Biochemist: Which surface of the target does the binder cover?

Structural biologist: A patch of beta strands and adjoining loops on a DUF1579 domain-containing protein from Myxococcia. The binder, a 66-residue minibinder, meets it mainly through helix 2, with help from helix 4. All structures and binding effects here are computed, not measured.

Biochemist: Here is the target: MADTPSASRILESDAGTWDVEVEVRPIPGAAPQKSSGVSVNRIVGGRWLVSDFKNETSGFEGHGVYGWDATKGKYTGVWVDAMRSFLAVAEGDYDDATATMTLAAEAQLPDRVLRWREVTERLDEDTRVYRSIFVLPDGGEFETMTATYRRRRG

And the starting binder: SIKELLKNPEIAKYYAMIYVALLKMYDELKKELKTEKGKHDPRIKEKKEIVKDAIDIMYDIFLNLN

Call the best design so far the baseline. Is the variant with P9A, A21R and M58F predicted to bind more strongly or more weakly than the start?

Structural biologist: Far more weakly. Originally, P9 rests against target S35, while A21 grazes target L109 and R112, and M58 grazes target I27. The variant has no reliable docked arrangement, so I can't single out a substitution.

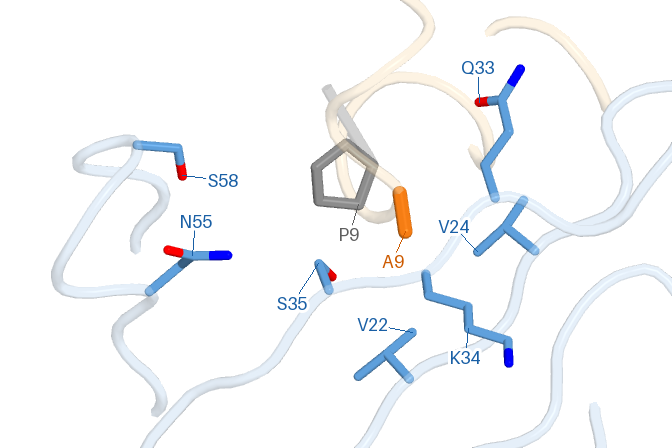
P9A near target V24, Q33 and S35, with the old side chain gray, the new one orange and target residues blue. Throughout, dashed lines are the polar contacts of just the one model drawn; the text follows the consensus of the predictions, so the two can differ.

Biochemist: Summarise the predicted effect of E10M, K13L, M17S and F62H.

Structural biologist: Greatly reduced binding, with no trustworthy placement. In the baseline, E10 touches target F60 and M83, and K13 target V24 and T144. M17 lies on target L114 and F134, and F62 on the target's P26 loop. Making those two greasy residues polar may be costly, but nothing isolates that.

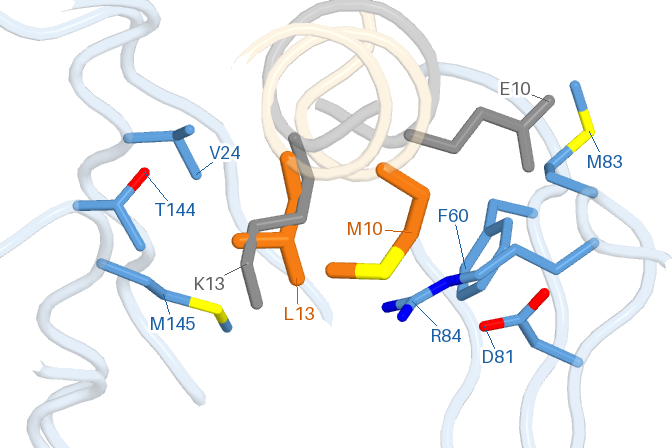
E10M and K13L with target V24, F60, M83 and T144.

Biochemist: Are K7A, E10L, M17F and E28S together expected to increase affinity?

Structural biologist: No, a large decrease is expected. K7 only brushes target Q33, but the variant also removes the acid at binder position 10, alters the nonpolar contact at 17 and gives up E28's salt bridge to target R112. Its pose is too uncertain to apportion blame.

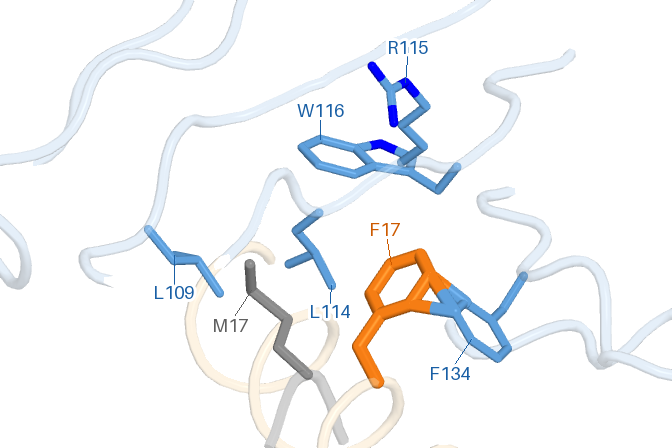
M17F with target L114, W116 and F134.

Biochemist: Consider Y14E. Does it raise, lower or preserve predicted binding?

Structural biologist: It preserves it. The tyrosine leans on target R84; the glutamate forms a salt bridge with that arginine and touches target M83. Charge pairing apparently compensates for the lost ring. The baseline keeps Y14.

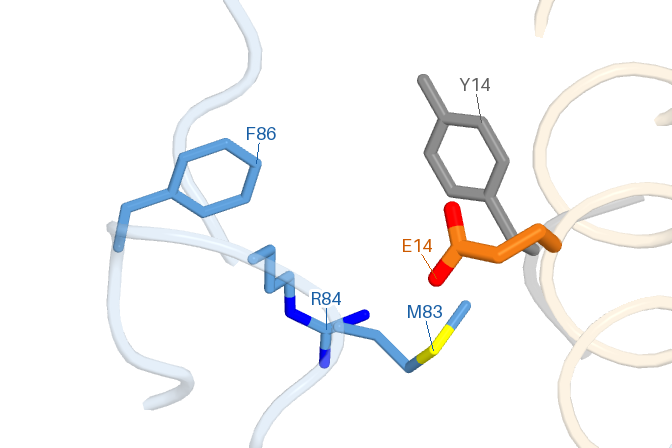
Y14E with target M83, R84 and F86.

Biochemist: Before I order K24Y, E28D and L63Y together, are they predicted to hurt binding?

Structural biologist: No, they help. Y24 retains the lysine's hydrogen bond to the target V135 backbone and trades contact with target L114 for L136 and P137, a nonpolar surface that plausibly suits a ring. D28 keeps the salt bridge to target R112. Y63 brushes target I27, where the leucine has no steady contact, and binder V20 gains target L136. The three share the credit and enter the baseline.

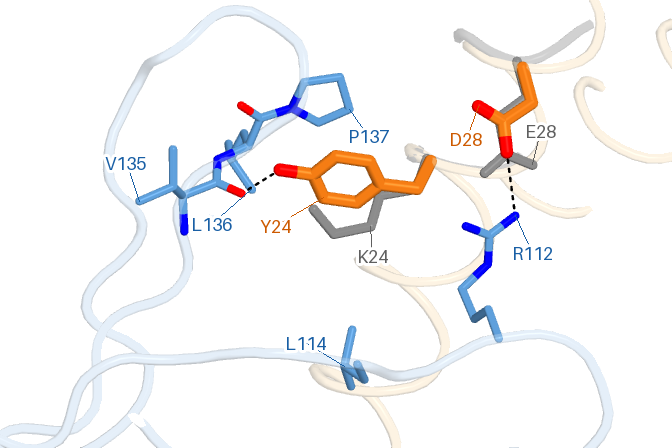
K24Y and E28D with target R112, V135, L136 and P137.

Biochemist: Tag the prediction for Y15L, A21R and Y24M: better, worse or tie.

Structural biologist: Worse. R21 gains a salt bridge to target D111, but M24 settles against target R112, abandoning the tyrosine's hydrogen bond and its packing on target L136 and P137. L15 loses target I27 and hardly reaches P26. The losses seem to outweigh the new charge pair.

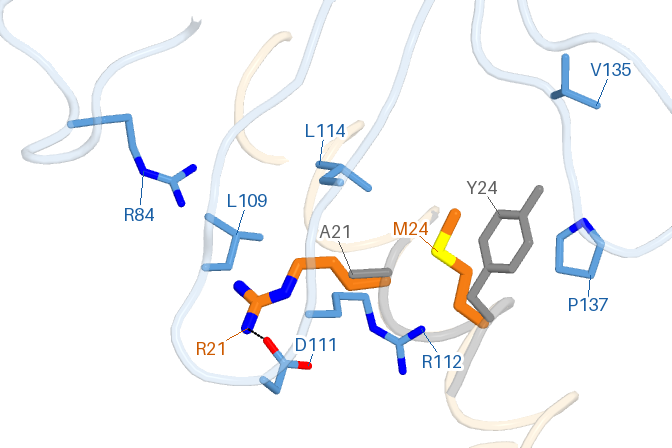
Y24M and A21R with target D111, R112, V135 and P137.

Biochemist: Is A16L a stronger or weaker predicted binder than the baseline?

Structural biologist: Much weaker. The alanine sits against target P26 and F142. Leucine also reaches target T144, but binder A12, Y15 and Y19 lose target V24, P26 and P28, respectively. I infer that the extra bulk pushes the helix away.

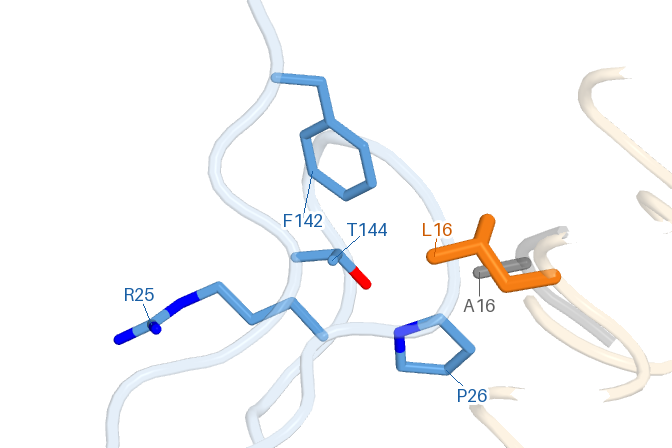
A16L with target P26, F142 and T144.

Biochemist: What is the computed binding consequence of I11V?

Structural biologist: Essentially unaltered binding. I11 only skims target M83, and valine has no steady contact, while binder Y14 picks up target F86. The position looks peripheral, and the baseline stands.

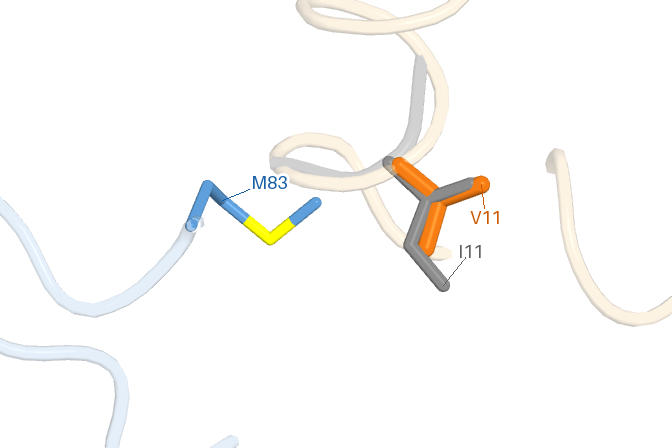
I11V beside target M83.

Biochemist: Is V20W expected to increase affinity?

Structural biologist: No, a steep decrease is expected. Valine nestles among target L114, F134, L136 and F142. Tryptophan exchanges L114 for target P28, while binder A12, Y15 and A16 all lose contacts. The patch is hydrophobic, but the large ring probably keeps the helix from seating.

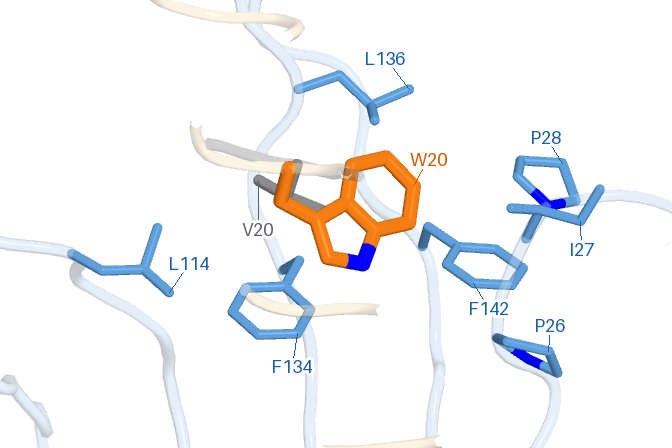
V20W with target P28, L114, F134, L136 and F142.

Biochemist: Does K13Q raise, lower or preserve modelled binding?

Structural biologist: It raises it, and joins the baseline. Both side chains lie against target M145. Elsewhere, binder L6 and N8 gain backbone hydrogen bonds to target Q33, and Y63 meets target G29, though Y15 loses target P26. A neutral amide may be easier to bury than a charge, but the local contacts don't explain the gain.

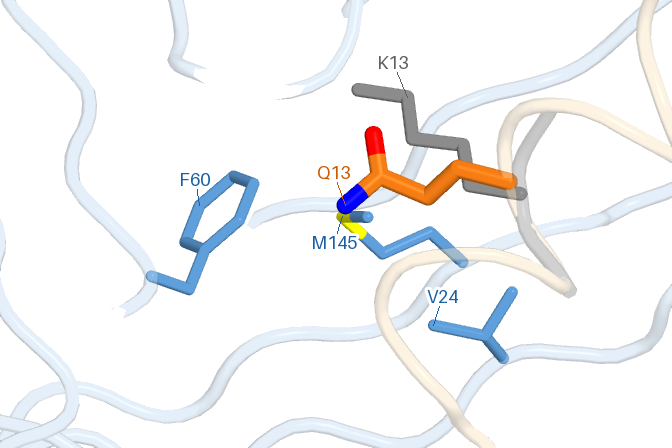
K13Q with target V24, F60 and M145.

Biochemist: If I order A54K, should I expect binding to suffer?

Structural biologist: No, it's predicted to be essentially neutral. Neither residue at this helix 4 position steadily touches the target. Binder P9 gains target V24, and A21 and Y24 gain target R112, without evident benefit. The baseline keeps A54.

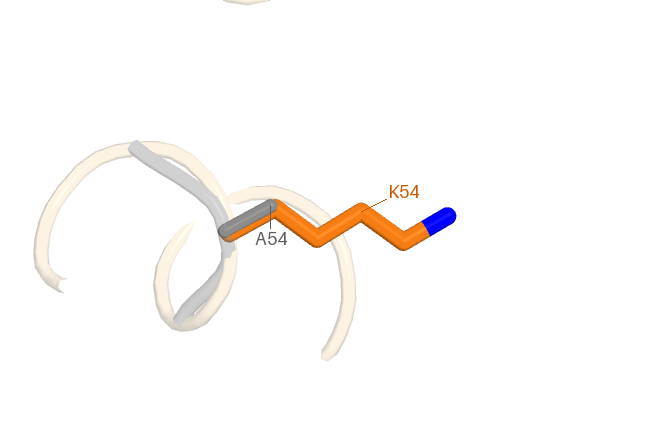
A54K, with no target residue close enough to be drawn.

Biochemist: Better, worse or tie for A16F in the predictions?

Structural biologist: Far worse. The ring adds target F134 and T144 to alanine's partners, and some contacts appear elsewhere, yet binder A12 loses target V24 and the backbone hydrogen bonds to target Q33 disappear. As with leucine, crowding is the likely cause.

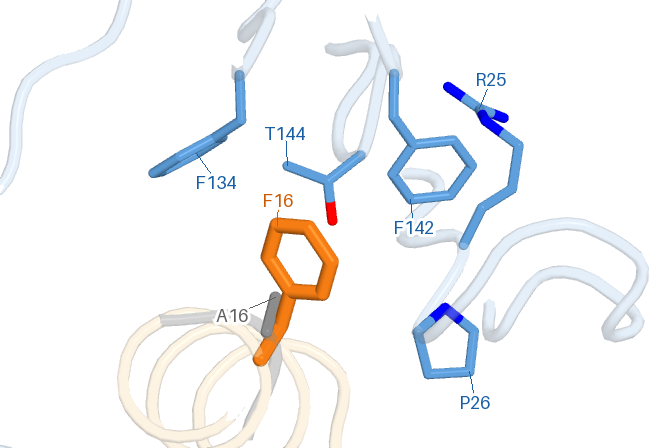
A16F with target P26, F134, F142 and T144.

Biochemist: With N8T, A16L, M17W and V20G, is predicted binding stronger or weaker?

Structural biologist: Much weaker, with no credible pose. In the baseline, N8's backbone bonds to target Q33, M17 contacts target F86, L114 and W116, and V20 fills the neighbouring hydrophobic patch, which glycine cannot do. A16L is already damaging alone, so this says little about the others.

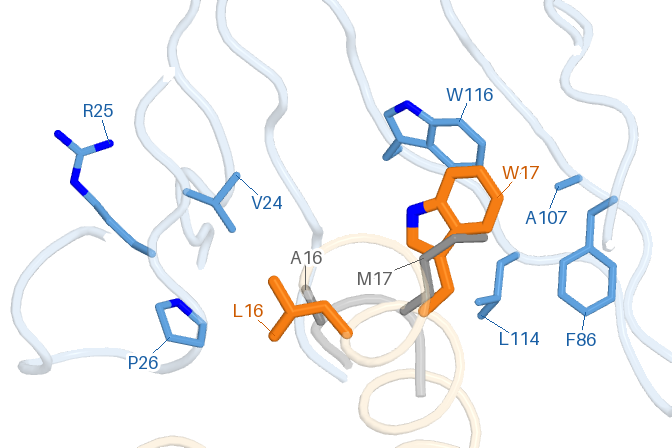
M17W and A16L with target P26, F86, L114 and W116.

Biochemist: Summarise the predicted consequence of A16I, M17I, L23S and D27N.

Structural biologist: Sharply reduced binding. I16 spreads onto target V24, R25, F134 and T144 but leaves F142, and binder A12 again loses target V24. I17 gives up target W116, S23 gives up target L136, and N27 stays on target P137. Despite new helix 4 contacts with target I27, I suspect crowding at binder position 16 plus thinner packing nearby.

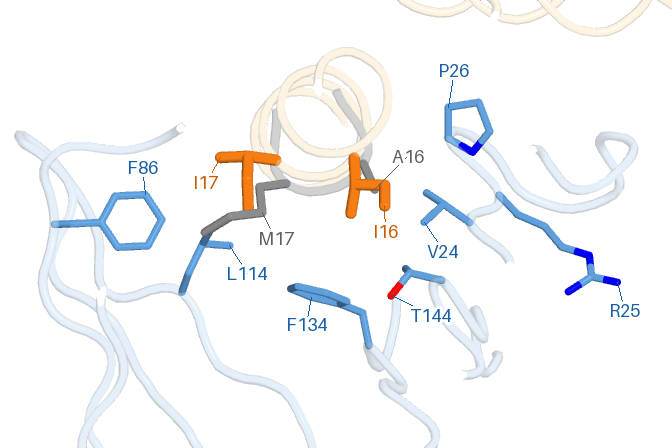
A16I and M17I with target V24, P26, F86, L114 and F134.

Biochemist: Would you expect V20L to increase affinity?

Structural biologist: No, a decrease is expected. Leucine keeps target L114 and F134 but swaps F142 for L136. Binder Q13 gains a hydrogen bond to target T144, while the bonds to target Q33 and A12's contact with target V24 vanish. Even modest extra bulk seems to shift the helix.

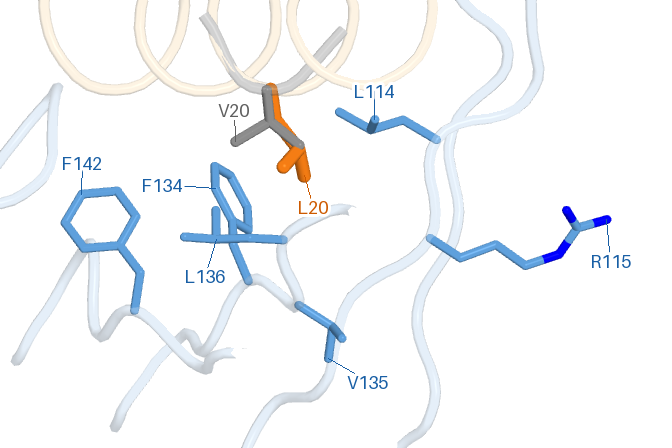
V20L with target L114, F134, L136 and F142.

Biochemist: Consider Y15A, M17F, M25E and Y59Q. Is predicted binding raised, lowered or preserved?

Structural biologist: Raised, so all four enter the baseline. F17 keeps target F86, L114 and W116 and adds F134, fitting company for an aromatic ring. E25 turns a glancing contact into a salt bridge with target R112. A15 still grazes target P26, and Q59 still touches target I27. Binder A16 gains a backbone-to-backbone hydrogen bond with target P26, although those to target Q33 go. No substitution can claim the gain alone, and M17F also appears in a much poorer earlier combination.

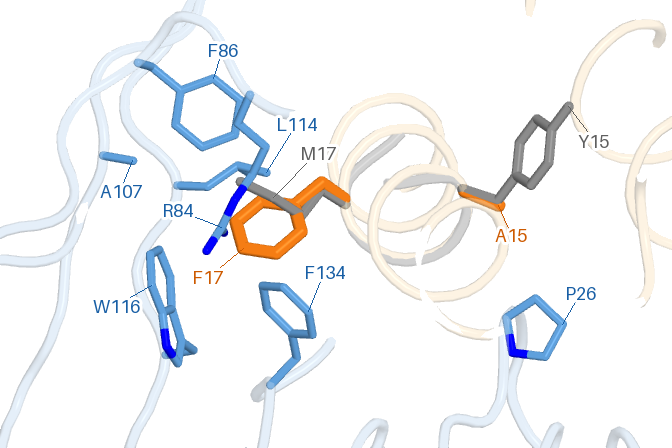
M17F and Y15A with target P26, F86, L114, W116 and F134.

Biochemist: Before K7L, L23F and D28A go on the order sheet, do they hurt predicted binding?

Structural biologist: Yes, it suffers badly. L7 has less contact with target Q33 than the lysine, F23 keeps target P137 but loses L136, and A28 cannot form the salt bridge to target R112. That charge pair is a plausible loss to blame, though it isn't isolated.

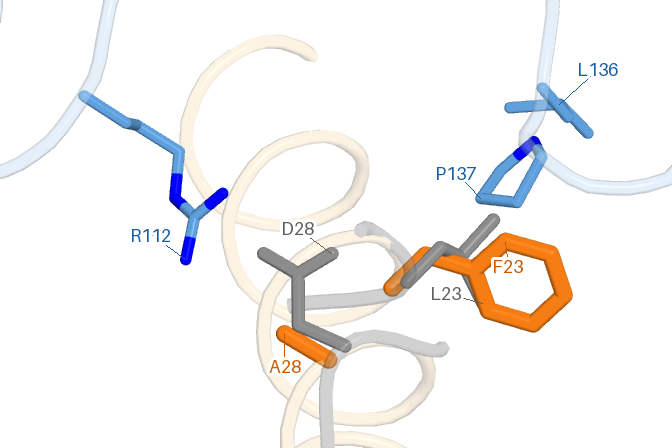
L23F and D28A with target R112, L136 and P137.

Biochemist: Which design is best overall?

Structural biologist: The one carrying K13Q, Y15A, M17F, K24Y, M25E, E28D, Y59Q and L63Y. It is predicted to bind far better than the start, with a confidently modelled interface.

Its sequence is: SIKELLKNPEIAQYAAFIYVALLYEYDDLKKELKTEKGKHDPRIKEKKEIVKDAIDIMQDIFYNLN

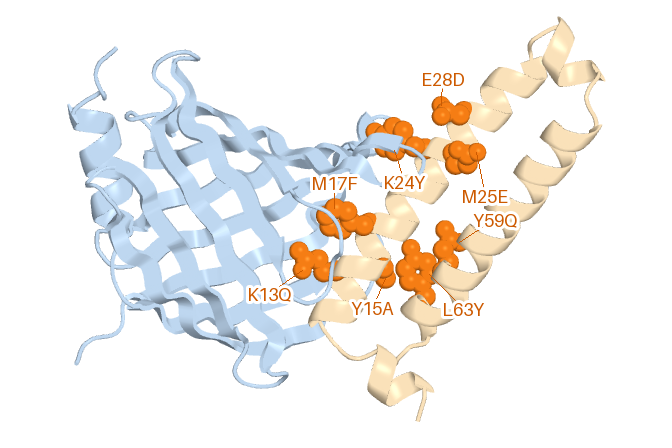
The final complex, with the target pale blue, the binder pale orange and side chains that differ from the start as orange spheres.

Biochemist: So what does this target want from a binder?

Structural biologist: The predictions favor a closely seated helix, with tiny alanine at binder position 16 against target P26 and F142, and compact valine at 20 against target F134 and F142. Single substitutions support these choices, as they do glutamine over lysine at 13.

From combinations, and so less certainly, they favor phenylalanine at 17 in the aromatic patch around target W116, leucine at 23 on target L136 and P137, and tyrosine at 24, which packs there too and bonds to the target V135 backbone. Acids at 25 and 28 pair with target R112.

At the edges of the best model, binder P9 rests on the target's Q33 strand, E10 hydrogen-bonds to target N55 and S58, and the rings of Y19, F62 and Y63 cover the target's I27 loop. Binder positions 11, 14 and 54 tolerate the substitutions tried.

The predictions argue against enlarging 16 or 20, where new local contacts come at the cost of others along the helix, and more tentatively against removing the acid at 28 or the tyrosine at 24.